Scientist: The target is FabZ, a dehydratase of bacterial fatty acid synthesis: METVFDINEIMKILPHRYPFLLVDRIVEYVAGERIVGIKNVSINEPFFQGHFPGHPVMPGVLIVEAMAQVGGIYAYVTLGDEVRDKVCYFASIDNVKFRKPVVPGDQLRIEVTISGCKRGIWCFSARATVNGKLVTEAELKATFADKEKL

The starting design is a 72-residue minibinder: GHVTIELRNEPELLEFLRAHRRLRRNPGDEELIAAFWRAAADFEQLLYRKLNRYADEDVTVTLSADADRVFN

Structure prediction before any mutation:
């Protein structure tokens, strides 16, 4: 599996930084169609504090956040100047399915397509797999806004 | 079977999104970092309780959070 964007290139595309940036690398980009990102889940991550005693599980909302970050990379790379200075935010989260827990040692493979844009709201369709098995899927609606409007 | 659980504008999801937004405005702030992780943990507790009621089946959890509820 070859790297299309490494972490340094991702940091030039996304404004997210530690501890907020979850996507480790992009391994596939098909202009106008899809993007695939990788999140390696490690025992040392701050979100395992309290989740759960003796049962480390990655919080579901953080899997969805990682999906949104991959979608953000897709949007920034695909749309270019239209969104260059804007920040991507959740407008809504729909039809999120949690099928299997995600644990330390898992590698999330996150595939995202942009399924539409209407009135400044971008729709992403996302699927996350571990070892080829579906663990989470989501339909995300995000908006791009100037930083001062956060 | 399949079990569908719909969660719309649940306080735990809204608070996660608010904590997310606050942290993005001030990404180095230690209190906001802690609040972000706490909000993620609180949401997962909610999710775990919902899923545990249907532990032996496929469960679809449908989540919605409207932007105007996060800001207002």
């Amino acid at each position: 599996m070859e790297t299309v964007f490494d972490i340094n290139e991702i940091m030039k595309i996304l404004p997210h930084r530690y501890p907020f940036l979850l996507v480790d690398r992009i391994v596939e980009y098909v202009a106008g169609e899809r993007i695939v990102g990788i999140k390696n889940v490690s025992i040392n991550e701050p979100f395992f504090q309290g989740h759960f005693p003796g049962h480390p599980v990655m919080p579901g909302v953080l899997i969805v956040e990682a999906m949104a970050q991959v979608g953000g990379i897709y949007a920034y790379v695909t749309l270019g100047d239209e969104v260059r200075d804007k920040v991507c935010y959740f407008a809504s989260i729909d039809n999120v399915k949690f099928r299997k827990p995600v644990v330390p040692g898992d590698q999330l493979r996150i595939e995202v397509t942009i399924s539409g844009c209407k009135r400044g709201i971008w729709c992403f369709s996302a699927r996350a797999t571990v070892n080829g098995k579906l663990v989470t899927e989501a339909e995300l609606k995000a908006t791009f806004a100037d930083k001062e409007k956060l | 079977g399949h079990v569908t659980i719909e969660l719309r504008n649940e306080p735990e999801l809204l608070e996660f999104l608010r904590a997310h937004r606050r942290l993005r405005r001030n990404p180095g702030d230690e209190e906001l970092i802690a609040a972000f992780w706490r909000a993620a943990a609180d949401f997962e507790q909610l999710l775990y309780r919902k899923l545990n009621r249907y532990a032996d089946e496929d469960v679809t959890v449908t989540l919605s959070a409207d932007a105007d509820r996060v800001f207002n």

How does it sit?

Colleague: The structures and outcomes here are all model predictions, untested by experiment. The binder's first two helices cover target Phe20, Val61 and Leu62, with binder His20 hydrogen-bonding to target Glu65 and binder Glu44 to the backbone of target Gly60. Its second strand lies along target Asp94 to Phe98.

Scientist: Take the binder mutant p.Arg25Pro, p.Phe36Tyr, p.Ala40Pro. Better, worse or a tie?

Colleague: Predicted far worse, with no reliable pose. Originally Arg25 bonds to the backbone of target Leu150, while Phe36 and Ala40 meet target Leu62. Prolines probably disrupt both helices, though tyrosine's hydroxyl could contribute.

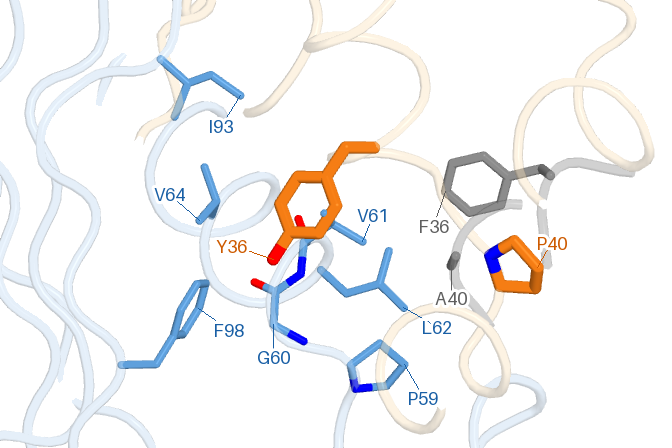
p.Phe36Tyr and p.Ala40Pro overlaid on the earlier pose near target Val61 and Leu62, with old side chains gray, new ones orange and target residues blue. These views use one predicted model apiece and draw its polar contacts as dashes; the text counts only contacts that most of the models share.

Scientist: Do p.Arg24Lys and p.Ala65Glu leave affinity intact?

Colleague: No, predicted affinity drops, and the pose is uncertain. Arg24, in the first helix, bonds to the backbone of target Cys88, and loop residue Ala65 grazes target Ile93. Lysine may not replace arginine's hydrogen bonding, or glutamate may suit that greasy neighbor poorly.

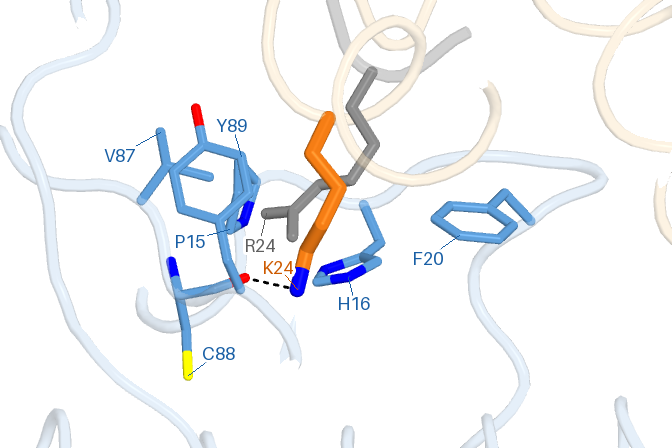
p.Arg24Lys near target His16 and Cys88.

Scientist: Would p.Trp37Phe raise or lower binding?

Colleague: Neither, by prediction. In the second helix, phenylalanine still reaches target Pro19, Pro46, Phe47 and Leu62, so the smaller ring seems sufficient. The starting design stays the current lead.

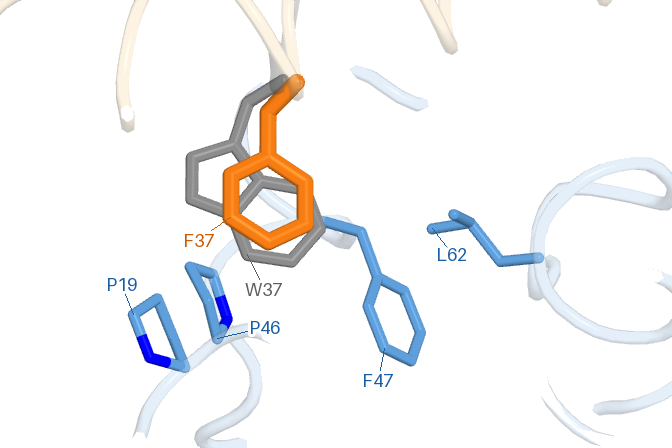
p.Trp37Phe among target Pro19, Pro46, Phe47 and Leu62.

Scientist: How would you tag p.His20Lys, p.Leu51Arg and p.Ala65Val?

Colleague: Better in the model, so this becomes the current lead. Lys20 turns histidine's hydrogen bond with target Glu65 into a salt bridge, Val65 settles against target Ile93, and Arg51 brushes target Phe98 and Arg99. Charge pairing and added nonpolar contact are both plausible causes.

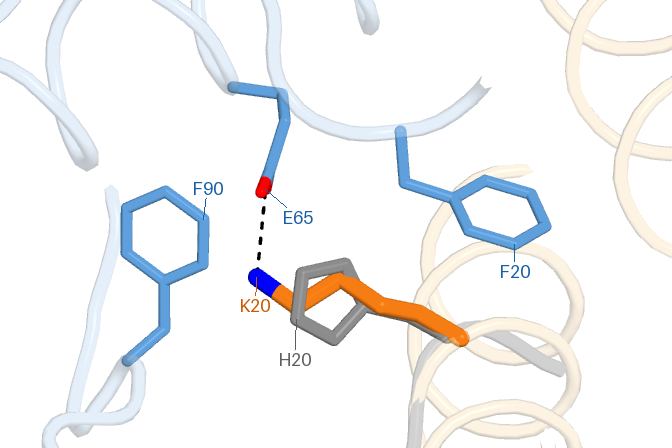
p.His20Lys beside target Glu65.

Scientist: Does affinity survive p.Lys20Arg with p.Leu47Trp?

Colleague: It is expected to fall. Arg20 keeps the salt bridge and adds target Phe90, and Trp47 meets target Phe98 as leucine does. But binder Val65 loses target Ile93, perhaps because the added bulk disturbs the fit.

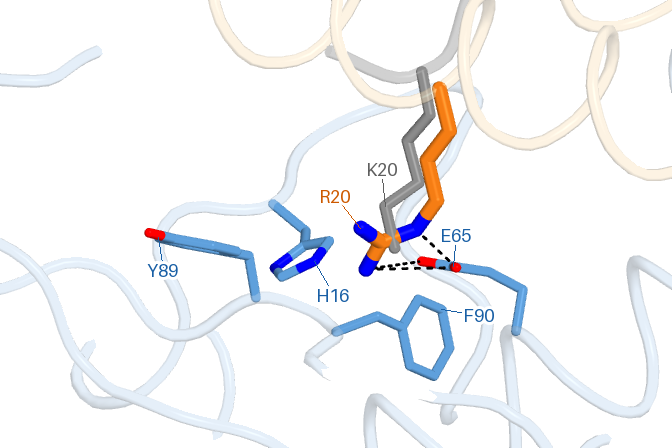
p.Lys20Arg near target Glu65 and Phe90.

Scientist: Which way would p.Glu44Asn, p.Arg51Ile and p.Asp66Glu move binding?

Colleague: Down, most likely. Asn44 keeps the bond to target Gly60 and adds one to target His51, while the other positions remain marginal. However, binder Asn-side gains come with losses at target Ile93, Asn95 and Phe98, so an extra hydrogen bond guarantees little.

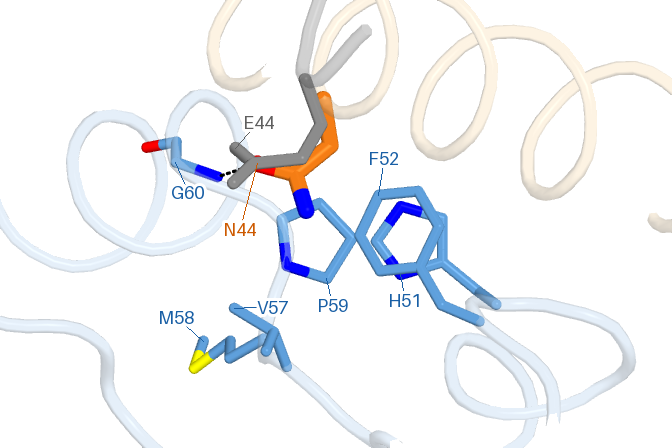
p.Glu44Asn near target His51 and Gly60.

Scientist: Your verdict on p.Ala41Asp with p.Val65Ala?

Colleague: Predicted worse. Asp41 still touches target His51, while Ala65 trades valine's packing against target Ile93 for a backbone hydrogen bond. The lost nonpolar contact or the new charge could be responsible.

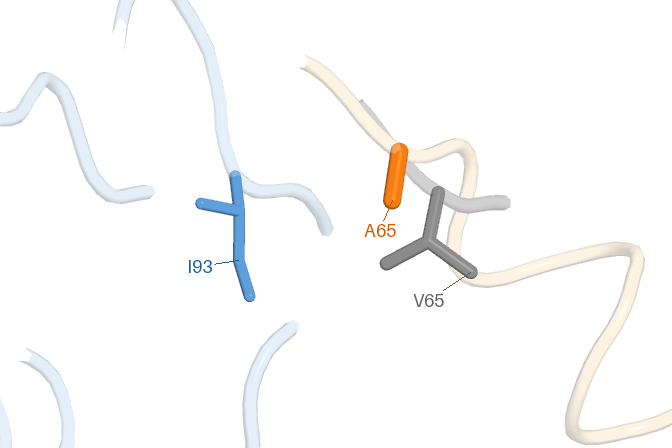
p.Val65Ala beside target Ile93.

Scientist: Is affinity preserved with p.Val61Phe and p.Leu63Met?

Colleague: It is actually predicted to increase, making this the current lead. Where valine only skims the target, Phe61 lies against target Phe98 and pairs with its backbone. Met63 keeps leucine's packing and gains backbone bonds to target Asn95 and Val96. These side chains may help seat strand against strand.

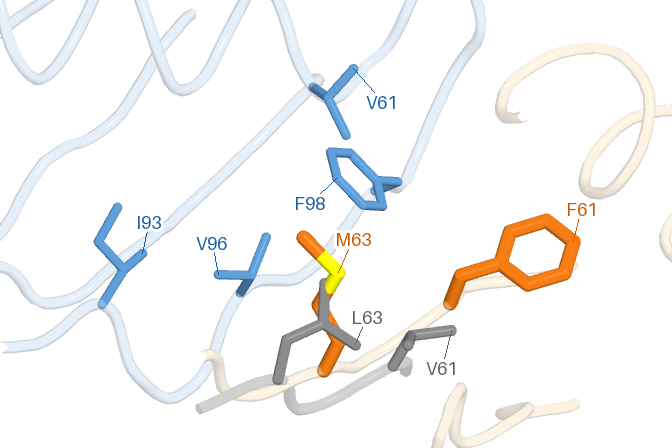
p.Val61Phe and p.Leu63Met near target Val96 and Phe98.

Scientist: Would p.Phe16Gly with p.Ser64Gly strengthen or weaken binding?

Colleague: Weaken it greatly, the model suggests. Position 16 loses target Val61 and Leu62, and position 64 its bond to the backbone of target Asn95. Glycine's flexibility may also loosen both helix and strand.

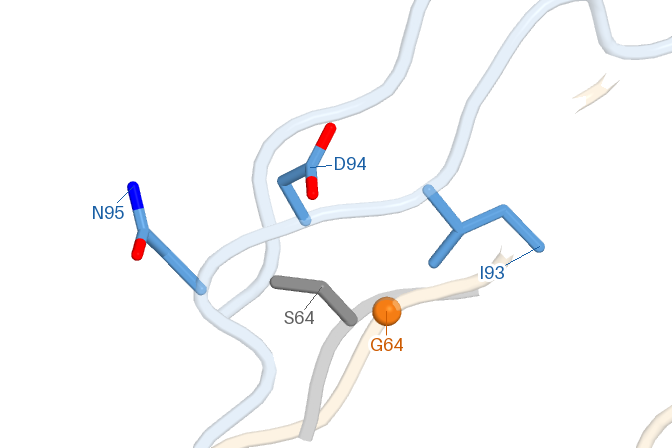
p.Ser64Gly near target Asp94 and Asn95.

Scientist: How do p.Glu44Phe and p.Gln45Lys rate?

Colleague: Far worse in prediction, with a shifted pose. Phe44 still touches target Phe52 and Pro59, but its ring cannot hydrogen-bond to target Gly60. Lys45 loses glutamine's contact with target Phe52. I suspect a polar anchor is missing.

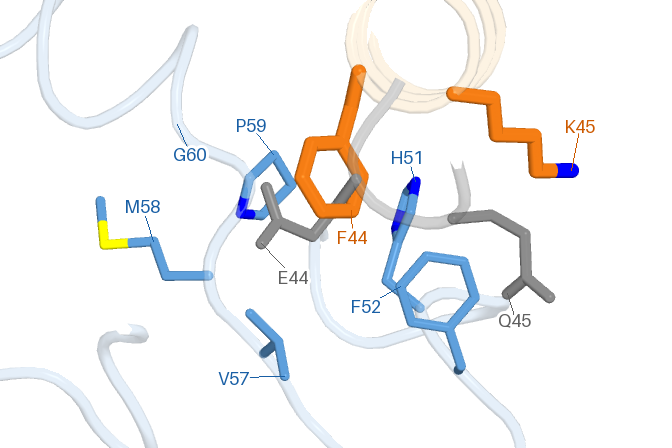
p.Glu44Phe and p.Gln45Lys near target Phe52 and Gly60.

Scientist: Does affinity hold with p.Thr62Asn?

Colleague: Predicted affinity rises sharply, and this becomes the current lead. Threonine only grazes the target strand, whereas asparagine rests against target Asp94 and bonds to the backbone of target Asn95. The pose shifts, bringing binder Arg24 onto target Pro15, so the gain may reflect wider reseating.

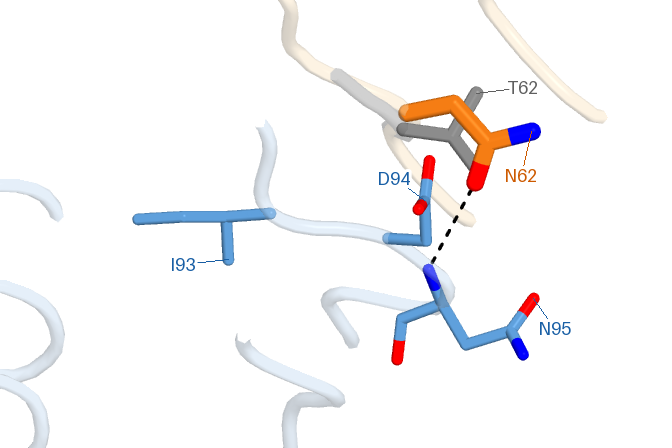
p.Thr62Asn near target Asp94 and Asn95, with the old binder overlaid on the new pose.

Scientist: Should p.Phe43Leu, p.Arg51Met and p.Thr60Ala raise or lower binding?

Colleague: Likely neither, so they aren't kept. Leu43 still meets target Val61, Met51 still brushes target Phe98, and Ala60 stays against target Asn95 and Lys97. These positions appear to have some latitude.

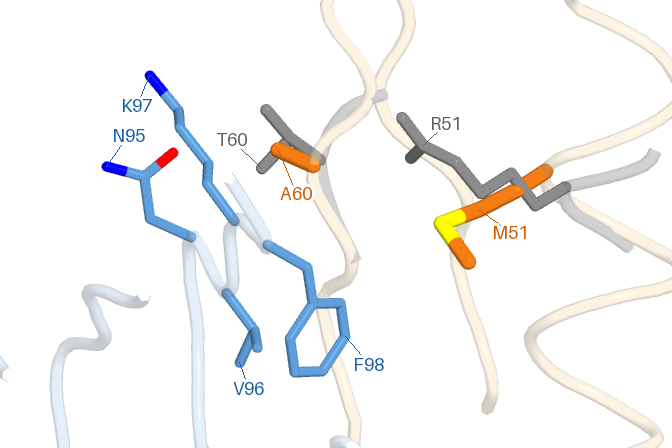
p.Thr60Ala and p.Arg51Met near target Asn95, Lys97 and Phe98.

Scientist: Better, worse or level for p.Arg24His, p.Phe61Trp and p.Val65Met?

Colleague: Computed to be worse. Trp61 and Met65 keep their backbone pairing and add packing. His24, though, exchanges target Pro15, Val87 and Leu150 for target His16 and Phe20, so arginine's reach may be missed.

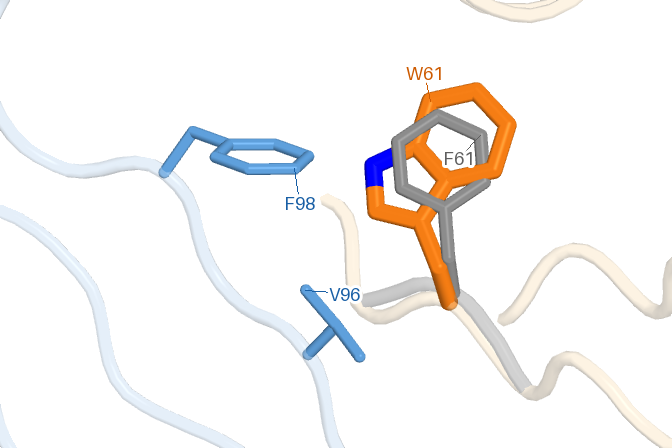
p.Phe61Trp beside target Val96 and Phe98.

Scientist: Does p.Thr60Asp leave affinity intact?

Colleague: No, predicted affinity drops steeply. Aspartate leaves target Asn95 and Lys97 for a salt bridge with target Arg99. The pose shifts and the first helix loses contacts, suggesting that the charge pulls the binder out of place.

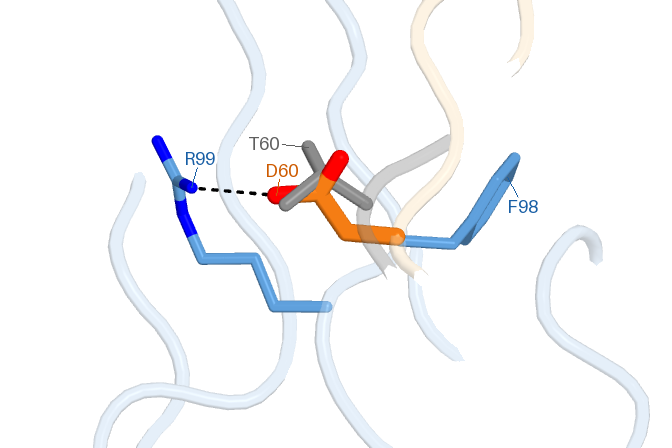
p.Thr60Asp near target Arg99, with the old binder overlaid on the new pose.

Scientist: What would p.Leu23Phe, p.Arg24Phe and p.Met63Ile do to binding?

Colleague: Lower it, most likely. Phe23 keeps target Phe20, but Phe24 gives up arginine's contacts for target His16. Ile63 retains its backbone pairing yet loses target Val96. Long, flexible side chains may fit positions 24 and 63 better.

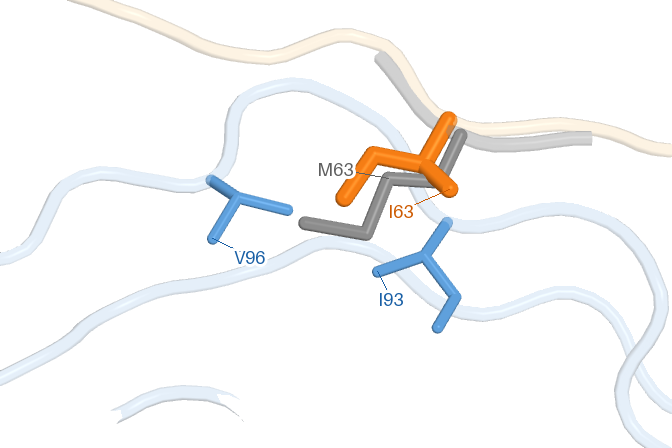
p.Met63Ile near target Ile93 and Val96.

Scientist: How would you label p.Pro27Glu with p.Phe36Met?

Colleague: Far worse, as modelled. Met36 still meets target Phe20, but Glu27 loses proline's contact with target Arg17, and binder Arg24 lets go of target Pro15 and Leu150. Proline may brace the loop between the helices, though the lost ring at 36 could matter too.

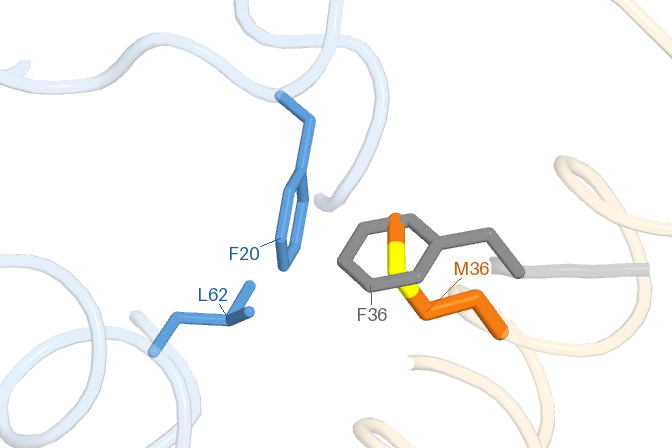
p.Phe36Met near target Phe20 and Leu62.

Scientist: Is affinity maintained with p.Phe43Asn, p.Glu44Arg and p.Asn62Asp?

Colleague: No, a large drop is predicted, and the pose moves. Arg44 loses the bonds to the backbone of target Gly60 and Val61, whose amides presumably want an acceptor. Asp62 loses its bond to target Asn95, possibly repelled by target Asp94. Asn43 puts a polar group against target Val61.

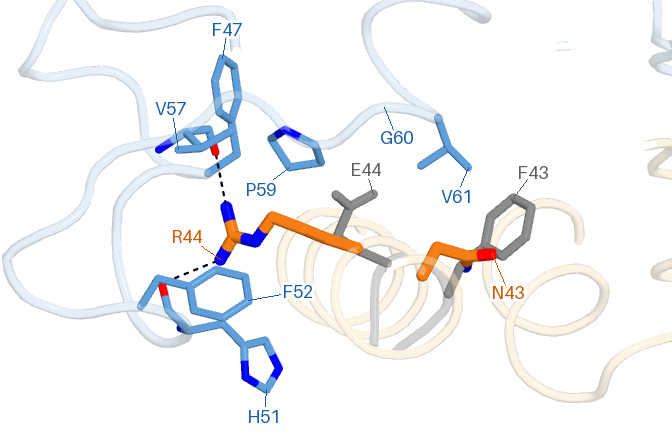
p.Glu44Arg and p.Phe43Asn near target Gly60 and Val61.

Scientist: Would binding go up or down with p.Arg21Phe, p.Trp37Phe and p.Thr60Ser?

Colleague: Up, by prediction, so this is the current lead. Position 21 moves from target Leu150 onto target Val87 and Tyr89, Phe37 adds target Phe20 and Leu62, and Ser60 keeps threonine's contacts. Since p.Trp37Phe alone ties in the starting design, Phe21's nonpolar fit is a tempting explanation, but it isn't isolated.

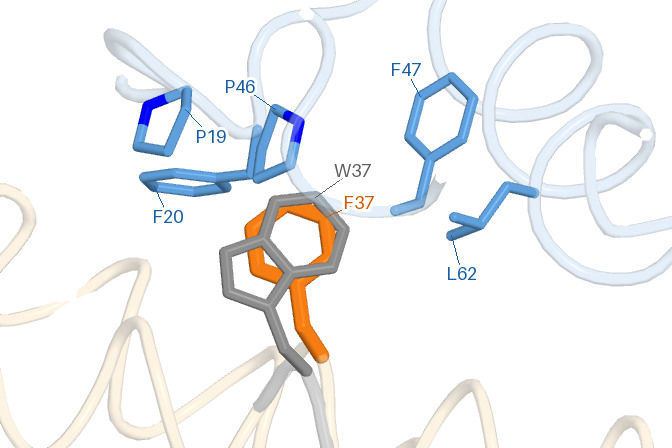
p.Trp37Phe among target Pro19, Phe20, Phe47 and Leu62.

Scientist: And the tag for p.Phe16Tyr, p.Leu17Phe and p.Asn52Ala?

Colleague: A predicted tie, so the current lead stays. Tyr16 loosens against target Leu62 while Phe17 gains target Phe90, which may offset it. Position 52 has no steady contact either way.

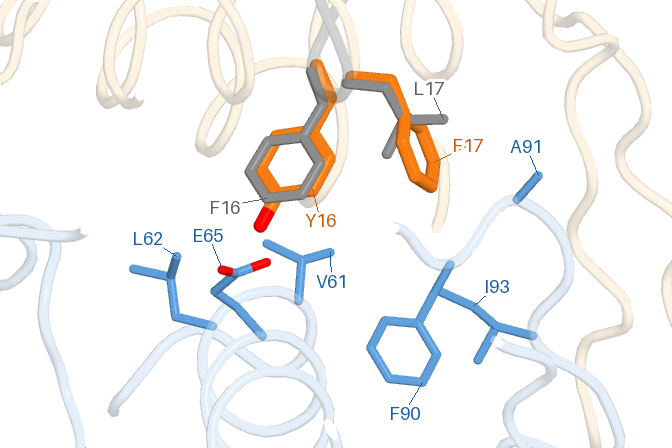
p.Phe16Tyr and p.Leu17Phe near target Leu62 and Phe90.

Scientist: Which design is best overall?

Colleague: The one carrying p.His20Lys, p.Arg21Phe, p.Trp37Phe, p.Leu51Arg, p.Thr60Ser, p.Val61Phe, p.Thr62Asn, p.Leu63Met and p.Ala65Val. It is predicted to be far better than the start, with a confidently modelled interface: GHVTIELRNEPELLEFLRAKFRLRRNPGDEELIAAFFRAAADFEQLLYRKRNRYADEDVSFNMSVDADRVFN

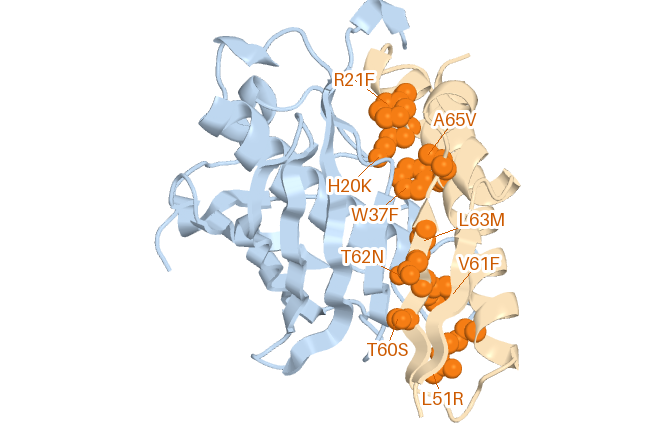
The final complex, with the target pale blue, the binder pale orange and side chains that differ from the start as orange spheres.

Scientist: So what does this target want?

Colleague: The predictions favor a binder strand paired with the target's strand. Binder Phe61 and Met63 cover target Phe98 and Val96, Asn62 bonds to the backbone of target Asn95, position 60 stays small and neutral, and Val65 follows in the loop.

On the helices, they favor aromatic rings at binder 16, 36 and 37 around target Phe20 and Leu62, and Phe21 against target Val87 and Tyr89. Binder Lys20 pairs with target Glu65, Glu44 anchors to the backbone of target Gly60 and Val61, and Arg24 and Pro27 are worth keeping.

They disfavor aspartate at binder 60. With less certainty, because the mutations come in groups, they also disfavor aspartate at 62, a ring or positive charge at 44, and proline or glycine within the contacting helices.